Engineer: This site on the phosphatase KdsC (3-deoxy-D-manno-octulosonate 8-phosphate phosphatase) mixes exposed acidic side chains with small hydrophobic patches. How does a 79-residue minibinder cover the patches without leaving charges unpaired?

Target sequence: MINYDLNKIKAIIFDIDGVLSAETINLSADGTPLRTVNIKDGYAIQLAMKLGLRIAILSGARVDSLRVRYEGLGVEDIYLGCAVKIATYDEFLAIYGYTDEEVMYMGDDIPDLEIMRRVGCPVCPKDACAEIREVSVYVSDRDGGYGCGRDVIEQVLRAQGKWVMNAKAFGW

Starting binder: SKREIRRLEREVERLLNYAYALQIKYNVSDETMGRVERAYRMLMEAKAAGVSDEDYIKHPKAVIRFMQTIIKLILEANA

Predicted complex (target, then binder):
């Protein structure tokens, strides 16, 4: 159970590698990284967007297939190739007028630490690094890439009284 | 309060003008300035929406923080 007032949450920001994708990455014959996606995360993301819980992606990775996937789920805020993640986080808050307390951030490693110290609700997958687990108010029982996104989205939607409450739950 | 909102709005304008001055001085990319300008446009849209002062005040606070972060990065890159 996430130890936070989840009714405050207006947005959830996810890293990709080690969170929505497995941290171990296959390479194609020409050395191109081939990332994983999790189907249960996909369901949760599109449902959240349909129900007014904003999902954003914030990653240092610059890969067109990631953009195609998350746009297909209805995500509108996709920040790839981020050299300085805190600047992009500040930008995201400015676009929507959010406060730190209205944001959940799921990260797994040191590049996420600065943001996770700022947000009201820092969360992480089970296999996040020690520094990330230490600052998180919740550690998922799921490893990165294996349903940790679904885990936290489901908890927020349940707390807000939005989980499986109408026909929107049944199509995607 | 409305006095605090006006103070924050004046600070946004000051930071925006300073960012433009830095663009000229250091030839800051159009991409970076576009991000600053978008944040300012979203603030103007929030003001036009006529929401409560309690909800509105969050917008200039967030814009100020973003502009300060960008200005810091510009200055550090050109130190």
């Amino acid at each position: 159970m996430i130890n936070y007032d989840l009714n405050k949450i207006k947005a959830i920001i996810f890293d990709i590698d080690g969170v929505l994708s497995a941290e171990t990455i296959n390479l194609s014959a020409d050395g191109t990284p081939l990332r994983t996606v999790n189907i249960k995360d996909g369901y949760a993301i599109q449902l959240a967007m349909k129900l007014g819980l904003r999902i954003a992606i914030l990653s240092g990775a610059r890969v067109d297939s990631l953009r195609v996937r998350y746009e297909g789920l209805g995500v509108e805020d996709i920040y790839l190739g981020c050299a300085v993640k805190i600047a992009t986080y500040d930008e995201f808050l400015a676009i929507y007028g959010y406060t730190d307390e209205e944001v959940m951030y799921m990260g797994d490693d040191i590049p996420d630490l600065e943001i996770m110290r700022r947000v009201g609700c820092p969360v992480c997958p089970k296999d996040a690094c020690a520094e990330i687990r230490e600052v998180s108010v919740y550690v998922s029982d799921r490893d990165g890439g294996y349903g940790c996104g679904r885990d936290v989205i489901e908890q927020v939607l349940r707390a807000q009284g939005k989980w499986v409450m109408n026909a929107k739950a049944f199509g995607w | 309060s409305k006095r605090e909102i006006r103070r924050l709005e004046r600070e946004v304008e000051r930071l925006l003008n300073y960012a433009y001055a830095l663009q000229i001085k250091y030839n800051v990319s159009d991409e970076t300035m576009g991000r600053v300008e978008r944040a300012y446009r979203m603030l103007m849209e929030a003001k036009a929406a006529g929401v409560s002062d309690e909800d509105y005040i969050k917008h200039p606070k967030a814009v100020i923080r973003f502009m300060q972060t960008i200005i810091k990065l510009i200055l550090e890159a050109n130190a």

Analyst: The structures and binding outcomes here are computed predictions, not measurements. The binder sets its second and third helices against a target helix and the neighbouring loops. Each variant is compared with the parent sequence, the best binder so far.

Engineer: Binder Arg65, in the third helix, forms a salt bridge with target Asp100 and lies against Asp90 and the like-charged Arg118. Is binding impaired by Arg65 to His?

Analyst: Yes, severely, in the prediction. Histidine only grazes target Asp90 and Arg118, and is probably too short and too weakly charged to keep the bridge.

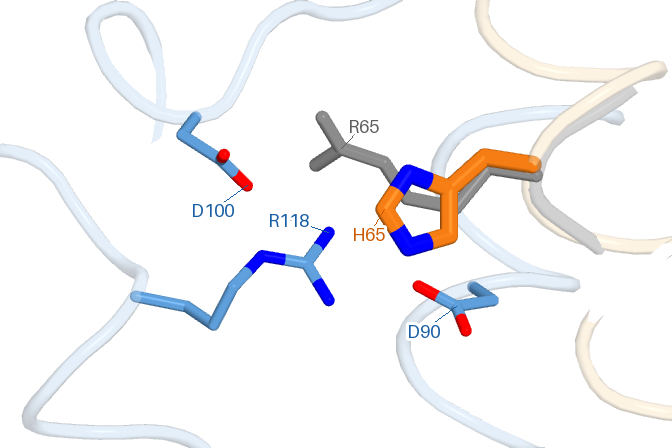
Arg65 to His, with the old side chain gray, the new one orange, and target Asp90, Asp100 and Arg118 blue. The close-ups each come from a single predicted structure, whose polar contacts are dashed; the text goes by what most predictions agree on, which may be fewer bonds.

Engineer: Binder Met33, in the second helix, has no stable contact with the target. Is Met33 to Ile enhancing, neutral or detrimental?

Analyst: Detrimental to predicted affinity. Isoleucine makes no lasting contact either, so the interface offers no explanation, though its branched side chain may suit the helix less.

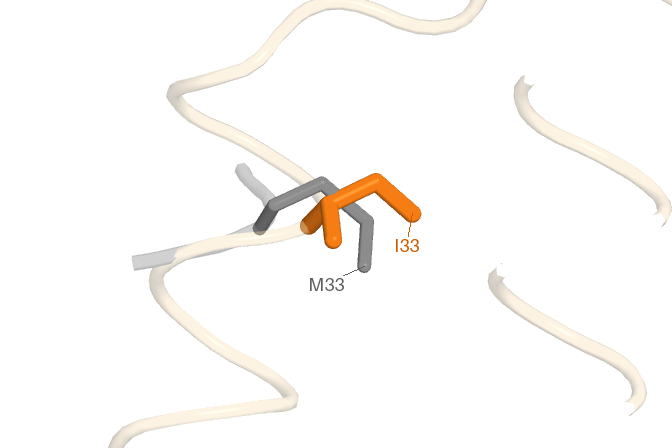
Met33 to Ile, with no target residue close enough to draw.

Engineer: In the same helix, Arg35 rests on target Glu91 and forms a salt bridge with it. Would Arg35 to Glu be worth keeping?

Analyst: No, predicted binding declines sharply. No reliable pose emerges, plausibly because an attracting pair becomes two repelling acids.

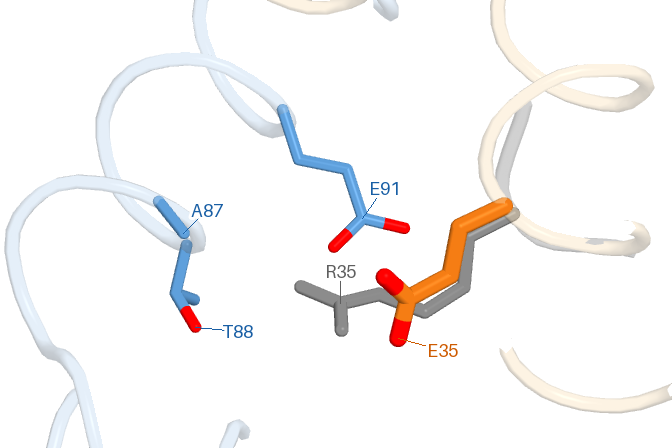
Arg35 to Glu, overlaid on the parent's pose, with target Ala87, Thr88 and Glu91.

Engineer: Further along, binder Met42 touches target Ile95. Should the Met42 to Phe variant bind worse than the parent sequence?

Analyst: Yes, it is predicted to bind far worse, and its placement is uncertain. A rigid ring may not fit where flexible methionine does.

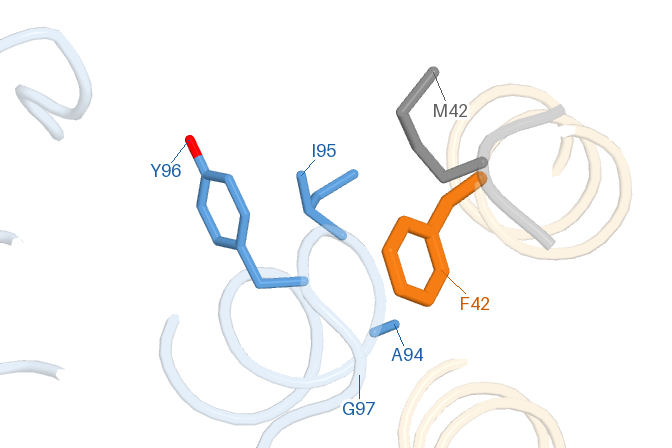
Met42 to Phe, overlaid on the parent's pose, with target Ala94, Ile95 and Tyr96.

Engineer: In the binder's third helix, Ala62 touches target Leu93 and Ala94, and Phe66 covers target Asp90, Glu91 and Ala94. Binder Thr69 meets target Ala87 and hydrogen-bonds to Asp90. Does binding get worse or better with Ala62 to His, Phe66 to Val and Thr69 to His together?

Analyst: Much worse, the prediction says, with no dependable pose. Two larger side chains and a smaller one probably spoil the fit, but their effects cannot be separated.

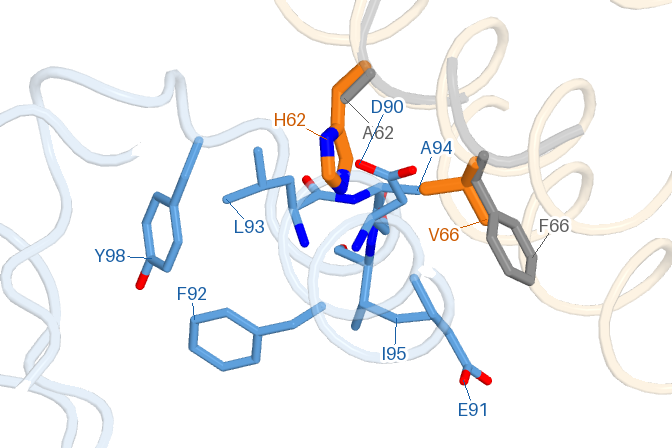
Ala62 to His and Phe66 to Val, overlaid on the parent's pose, with target Asp90, Glu91, Leu93 and Ala94.

Engineer: Binder Lys58, early in that helix, touches target Thr99, forms a salt bridge with Glu102 and sits near the like-charged Lys10. Would Lys58 to Glu tighten or loosen the grip?

Analyst: Loosen it greatly, as modelled. The binder finds no clear position, perhaps because glutamate is repelled by this acidic stretch of the target.

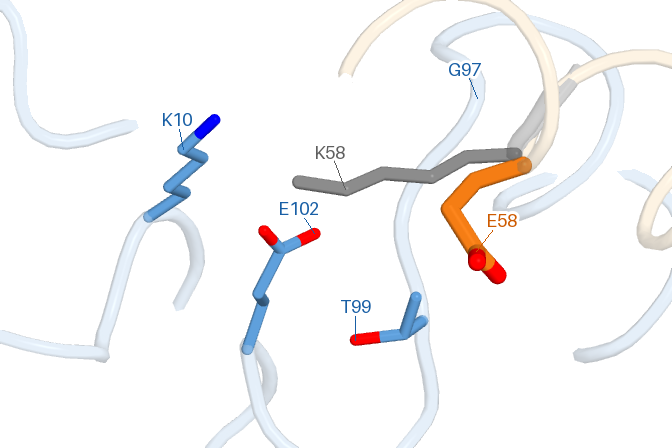
Lys58 to Glu, overlaid on the parent's pose, with target Lys10, Thr99 and Glu102.

Engineer: Gln23, in the binder's first helix, makes no persistent target contact. Is binding impaired by Gln23 to Lys?

Analyst: Not at all; predicted binding is enhanced, and Lys23 joins the parent sequence. It makes no persistent contact either, so any reason is indirect, possibly a net charge better suited to an acidic site.

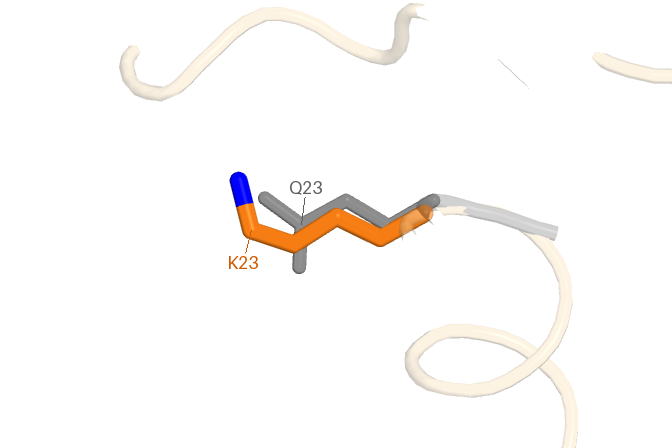
Gln23 to Lys, with no target residue in drawing range.

Engineer: Binder Asn27 in a loop, Asp30 in the second helix and Pro60 in the third all lack stable target contacts. How would you classify Asn27 to Gly, Asp30 to Glu and Pro60 to Ala together?

Analyst: Enhancing, by prediction, and all three are carried forward. None engages the target, but binder His59 gains a hydrogen bond to the backbone of target Ala94. Binder Lys58 loses both its bridge to target Glu102 and its closeness to Lys10, while binder Ala62 leaves target Ala94. Replacing proline might let the helix settle differently, but no mutation can be credited alone.

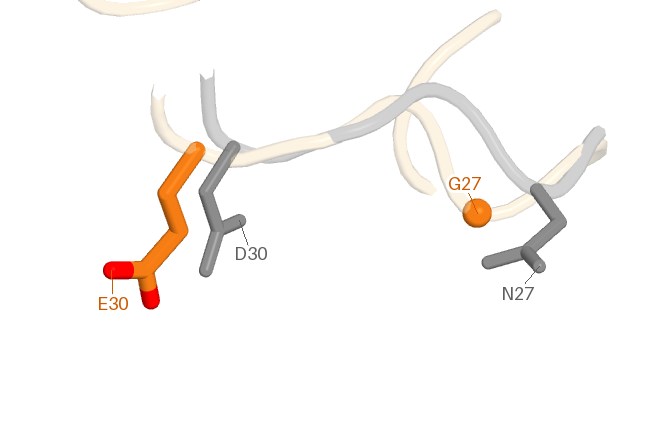
Asn27 to Gly and Asp30 to Glu, with no target residue near enough to show.

Engineer: Binder His59 now has that hydrogen bond and also rests on target Gly97. Would His59 to Thr be worth keeping?

Analyst: No, computed binding falls steeply, and the pose is unresolved. Threonine is probably too short to reach the target backbone.

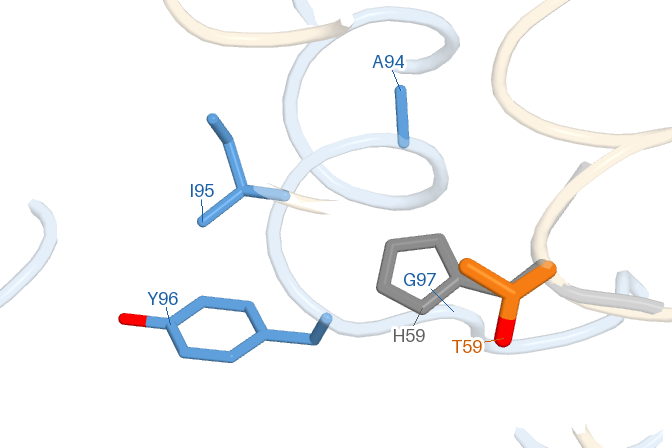
His59 to Thr, overlaid on the parent's pose, with target Ala94 and Gly97.

Engineer: Binder Arg65 still bridges to target Asp100 and touches Asp90 and Arg118. Should Arg65 to Glu bind worse than the parent sequence?

Analyst: Yes, it is expected to bind worse. Those contacts vanish, and glutamate sits near the like charge of target Asp90. As with histidine, losing arginine's reach and positive charge seems to be the cost.

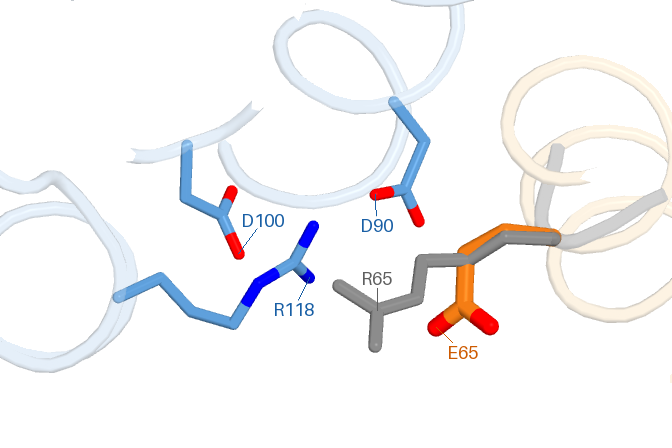
Arg65 to Glu, with target Asp90, Asp100 and Arg118.

Engineer: Leu73, late in the binder's third helix, now just brushes target Val84 and Ala87. Does binding get worse or better with Leu73 to Val?

Analyst: Most likely neither, by prediction, so leucine stays. Valine lightly touches target Val84, suggesting that this edge tolerates a smaller hydrophobic residue.

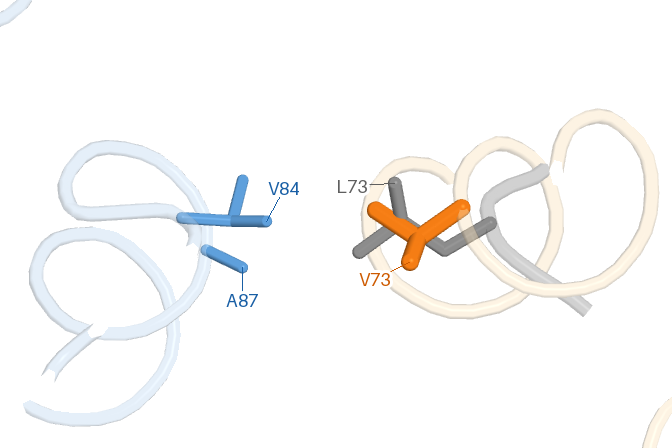
Leu73 to Val, with target Val84 and Ala87.

Engineer: In the current parent sequence, Lys58 touches only target Thr99. Would Lys58 to Glu tighten or loosen the grip here?

Analyst: Loosen the modelled grip drastically, again without a trustworthy pose. There is no salt bridge to lose this time, which points to repulsion from the target's nearby acids in both cases.

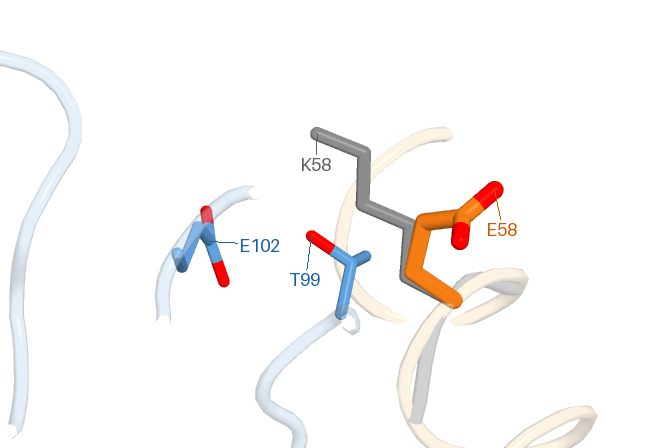
Lys58 to Glu, overlaid on the parent's pose, with target Thr99 and Glu102.

Engineer: Binder Arg38, in the second helix, leans on target Ile95. Binder His59 holds target Ala94 and Gly97, and binder Phe66 covers target Asp90, Glu91 and Ala94. Is binding impaired by combining Arg38 to Ala, His59 to Phe and Phe66 to Pro?

Analyst: Yes, predicted binding is badly impaired, and no definite complex emerges. Lost packing, a lost hydrogen bond and a mid-helix proline could each contribute.

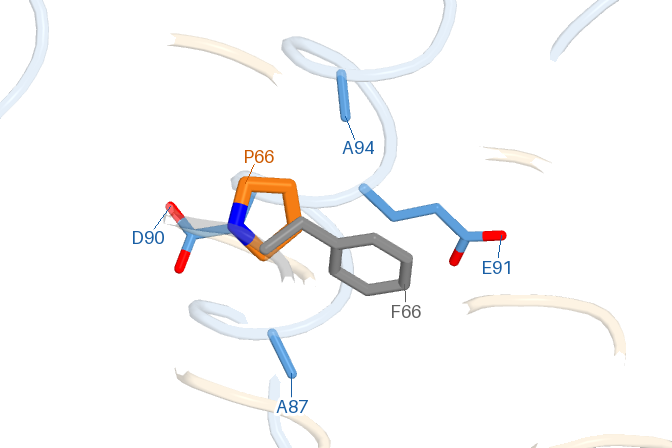
Phe66 to Pro, overlaid on the parent's pose, with target Asp90, Glu91 and Ala94.

Engineer: Take binder Phe66 alone, over those same three target residues. Is Phe66 to Ile enhancing, neutral or detrimental?

Analyst: Strongly detrimental to computed affinity, leaving the placement in doubt. Hydrophobicity alone seems insufficient; the broad ring probably covers the target helix as isoleucine cannot.

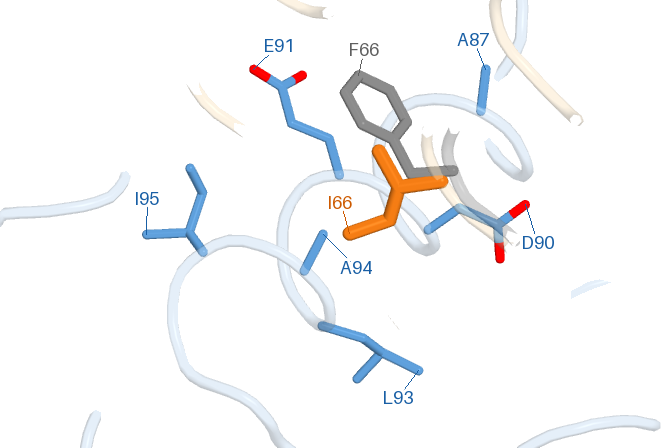
Phe66 to Ile, overlaid on the parent's pose, with target Asp90, Glu91 and Ala94.

Engineer: Back at binder His59, with its hydrogen bond to target Ala94 and contact with Gly97, would His59 to Ser be worth adopting?

Analyst: No, predicted binding drops a long way, with no settled pose. Like threonine, serine can donate a hydrogen bond but presumably lacks the ring's reach and surface.

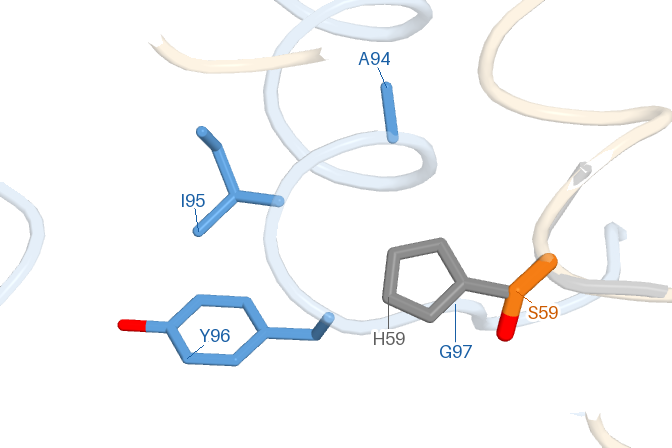
His59 to Ser, overlaid on the parent's pose, with target Ala94 and Gly97.

Engineer: Binder Thr69 sits against target Ala87 and hydrogen-bonds to Asp90. Should Thr69 to Arg bind worse than the parent sequence?

Analyst: Yes, far worse in the prediction, which cannot place it reliably. Despite the nearby acid, arginine is probably too bulky for this close approach.

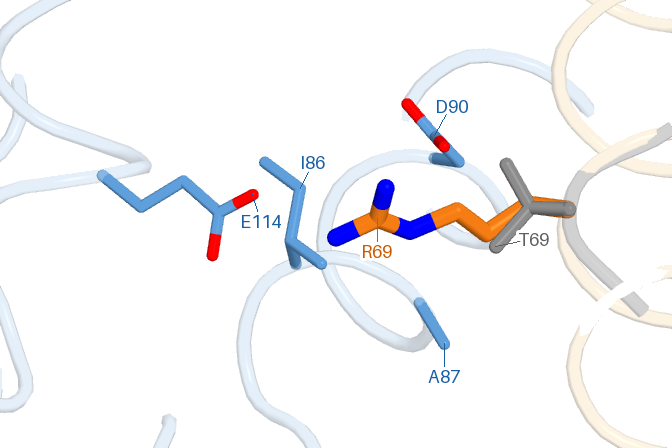
Thr69 to Arg, overlaid on the parent's pose, with target Ile86, Ala87, Asp90 and Glu114.

Engineer: Tyr18, in the binder's first helix, has no lasting target contact. Does binding get worse or better with Tyr18 to Arg?

Analyst: Better, as computed, and Arg18 enters the parent sequence. It has no stable partner on the target, so contacts do not explain the gain. Long-range attraction to the acidic site is one possibility.

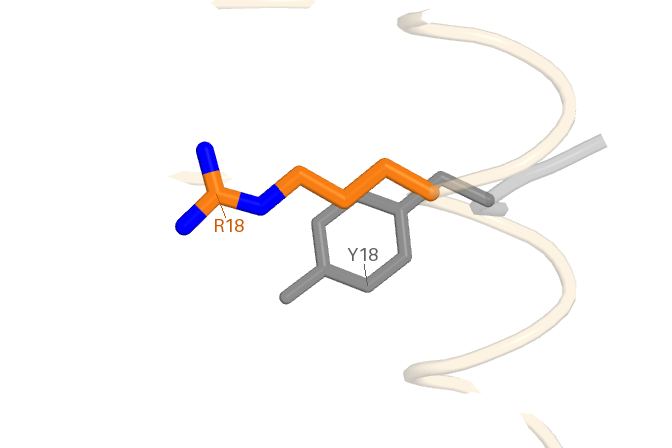
Tyr18 to Arg, with no target residue close enough to draw.

Engineer: Binder Arg65 meets target Asp90, Asp100 and Arg118, binder Phe66 covers target Asp90, Glu91 and Ala94, and binder Leu73 rests on target Val84. Would Arg65 to Tyr, Phe66 to Asn and Leu73 to Phe together tighten or loosen the grip?

Analyst: Loosen it greatly, by prediction, with no credible pose. Losing the salt bridge and the central ring is a plausible cause, though the variant isolates neither.

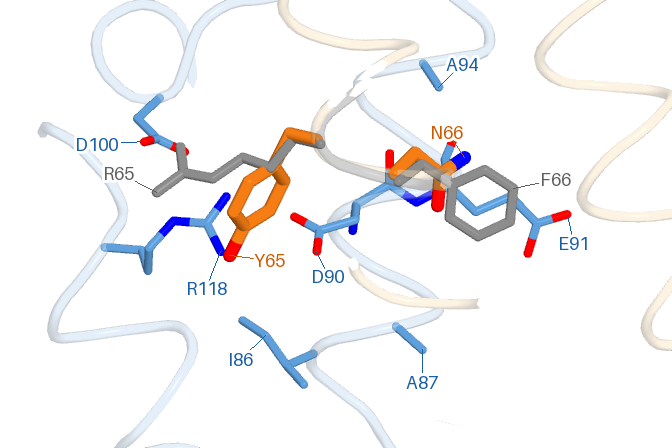
Phe66 to Asn and Arg65 to Tyr, overlaid on the parent's pose, with target Asp90, Glu91, Ala94, Asp100 and Arg118.

Engineer: Which design is best overall?

Analyst: The one carrying Tyr18 to Arg, Gln23 to Lys, Asn27 to Gly, Asp30 to Glu and Pro60 to Ala. It is predicted to bind far better than the start, with a confidently modelled interface.

Final binder: SKREIRRLEREVERLLNRAYALKIKYGVSEETMGRVERAYRMLMEAKAAGVSDEDYIKHAKAVIRFMQTIIKLILEANA

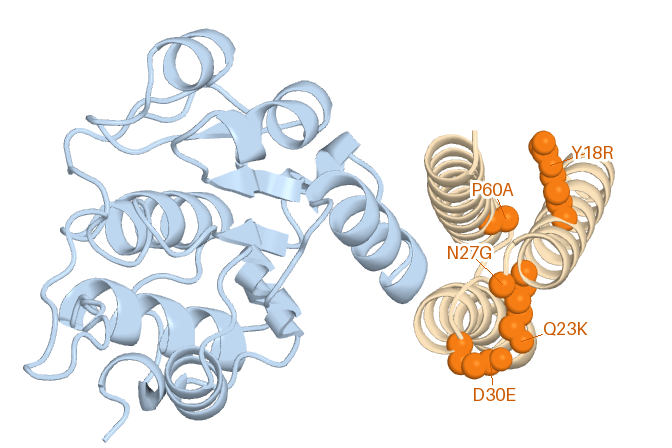
The final complex, with the target pale blue, the binder pale orange and side chains that differ from the start as orange spheres.

Engineer: So what does this target want from a binder?

Analyst: The predictions favor arginines at binder positions 35 and 65, pairing with target Glu91 and Asp100, and lysine over glutamate at 58. They also favor particular shapes on the binder: Phe66 lying across the target helix, His59 reaching the backbone of target Ala94, flexible Met42 on target Ile95, and compact Thr69 bonding to target Asp90. Binder Arg38, Ala62 and Val63 add packing but are not tested singly, while position 73 accepts leucine or valine.

The things to avoid are acids facing the target's acids, extra bulk at binder positions 42 and 69, and smaller replacements for the rings at 59 and 66. The predicted gains come from keeping the contact residues and changing positions outside the interface, twice by adding positive charge, although Met33 to Ile shows that such positions can also carry a cost.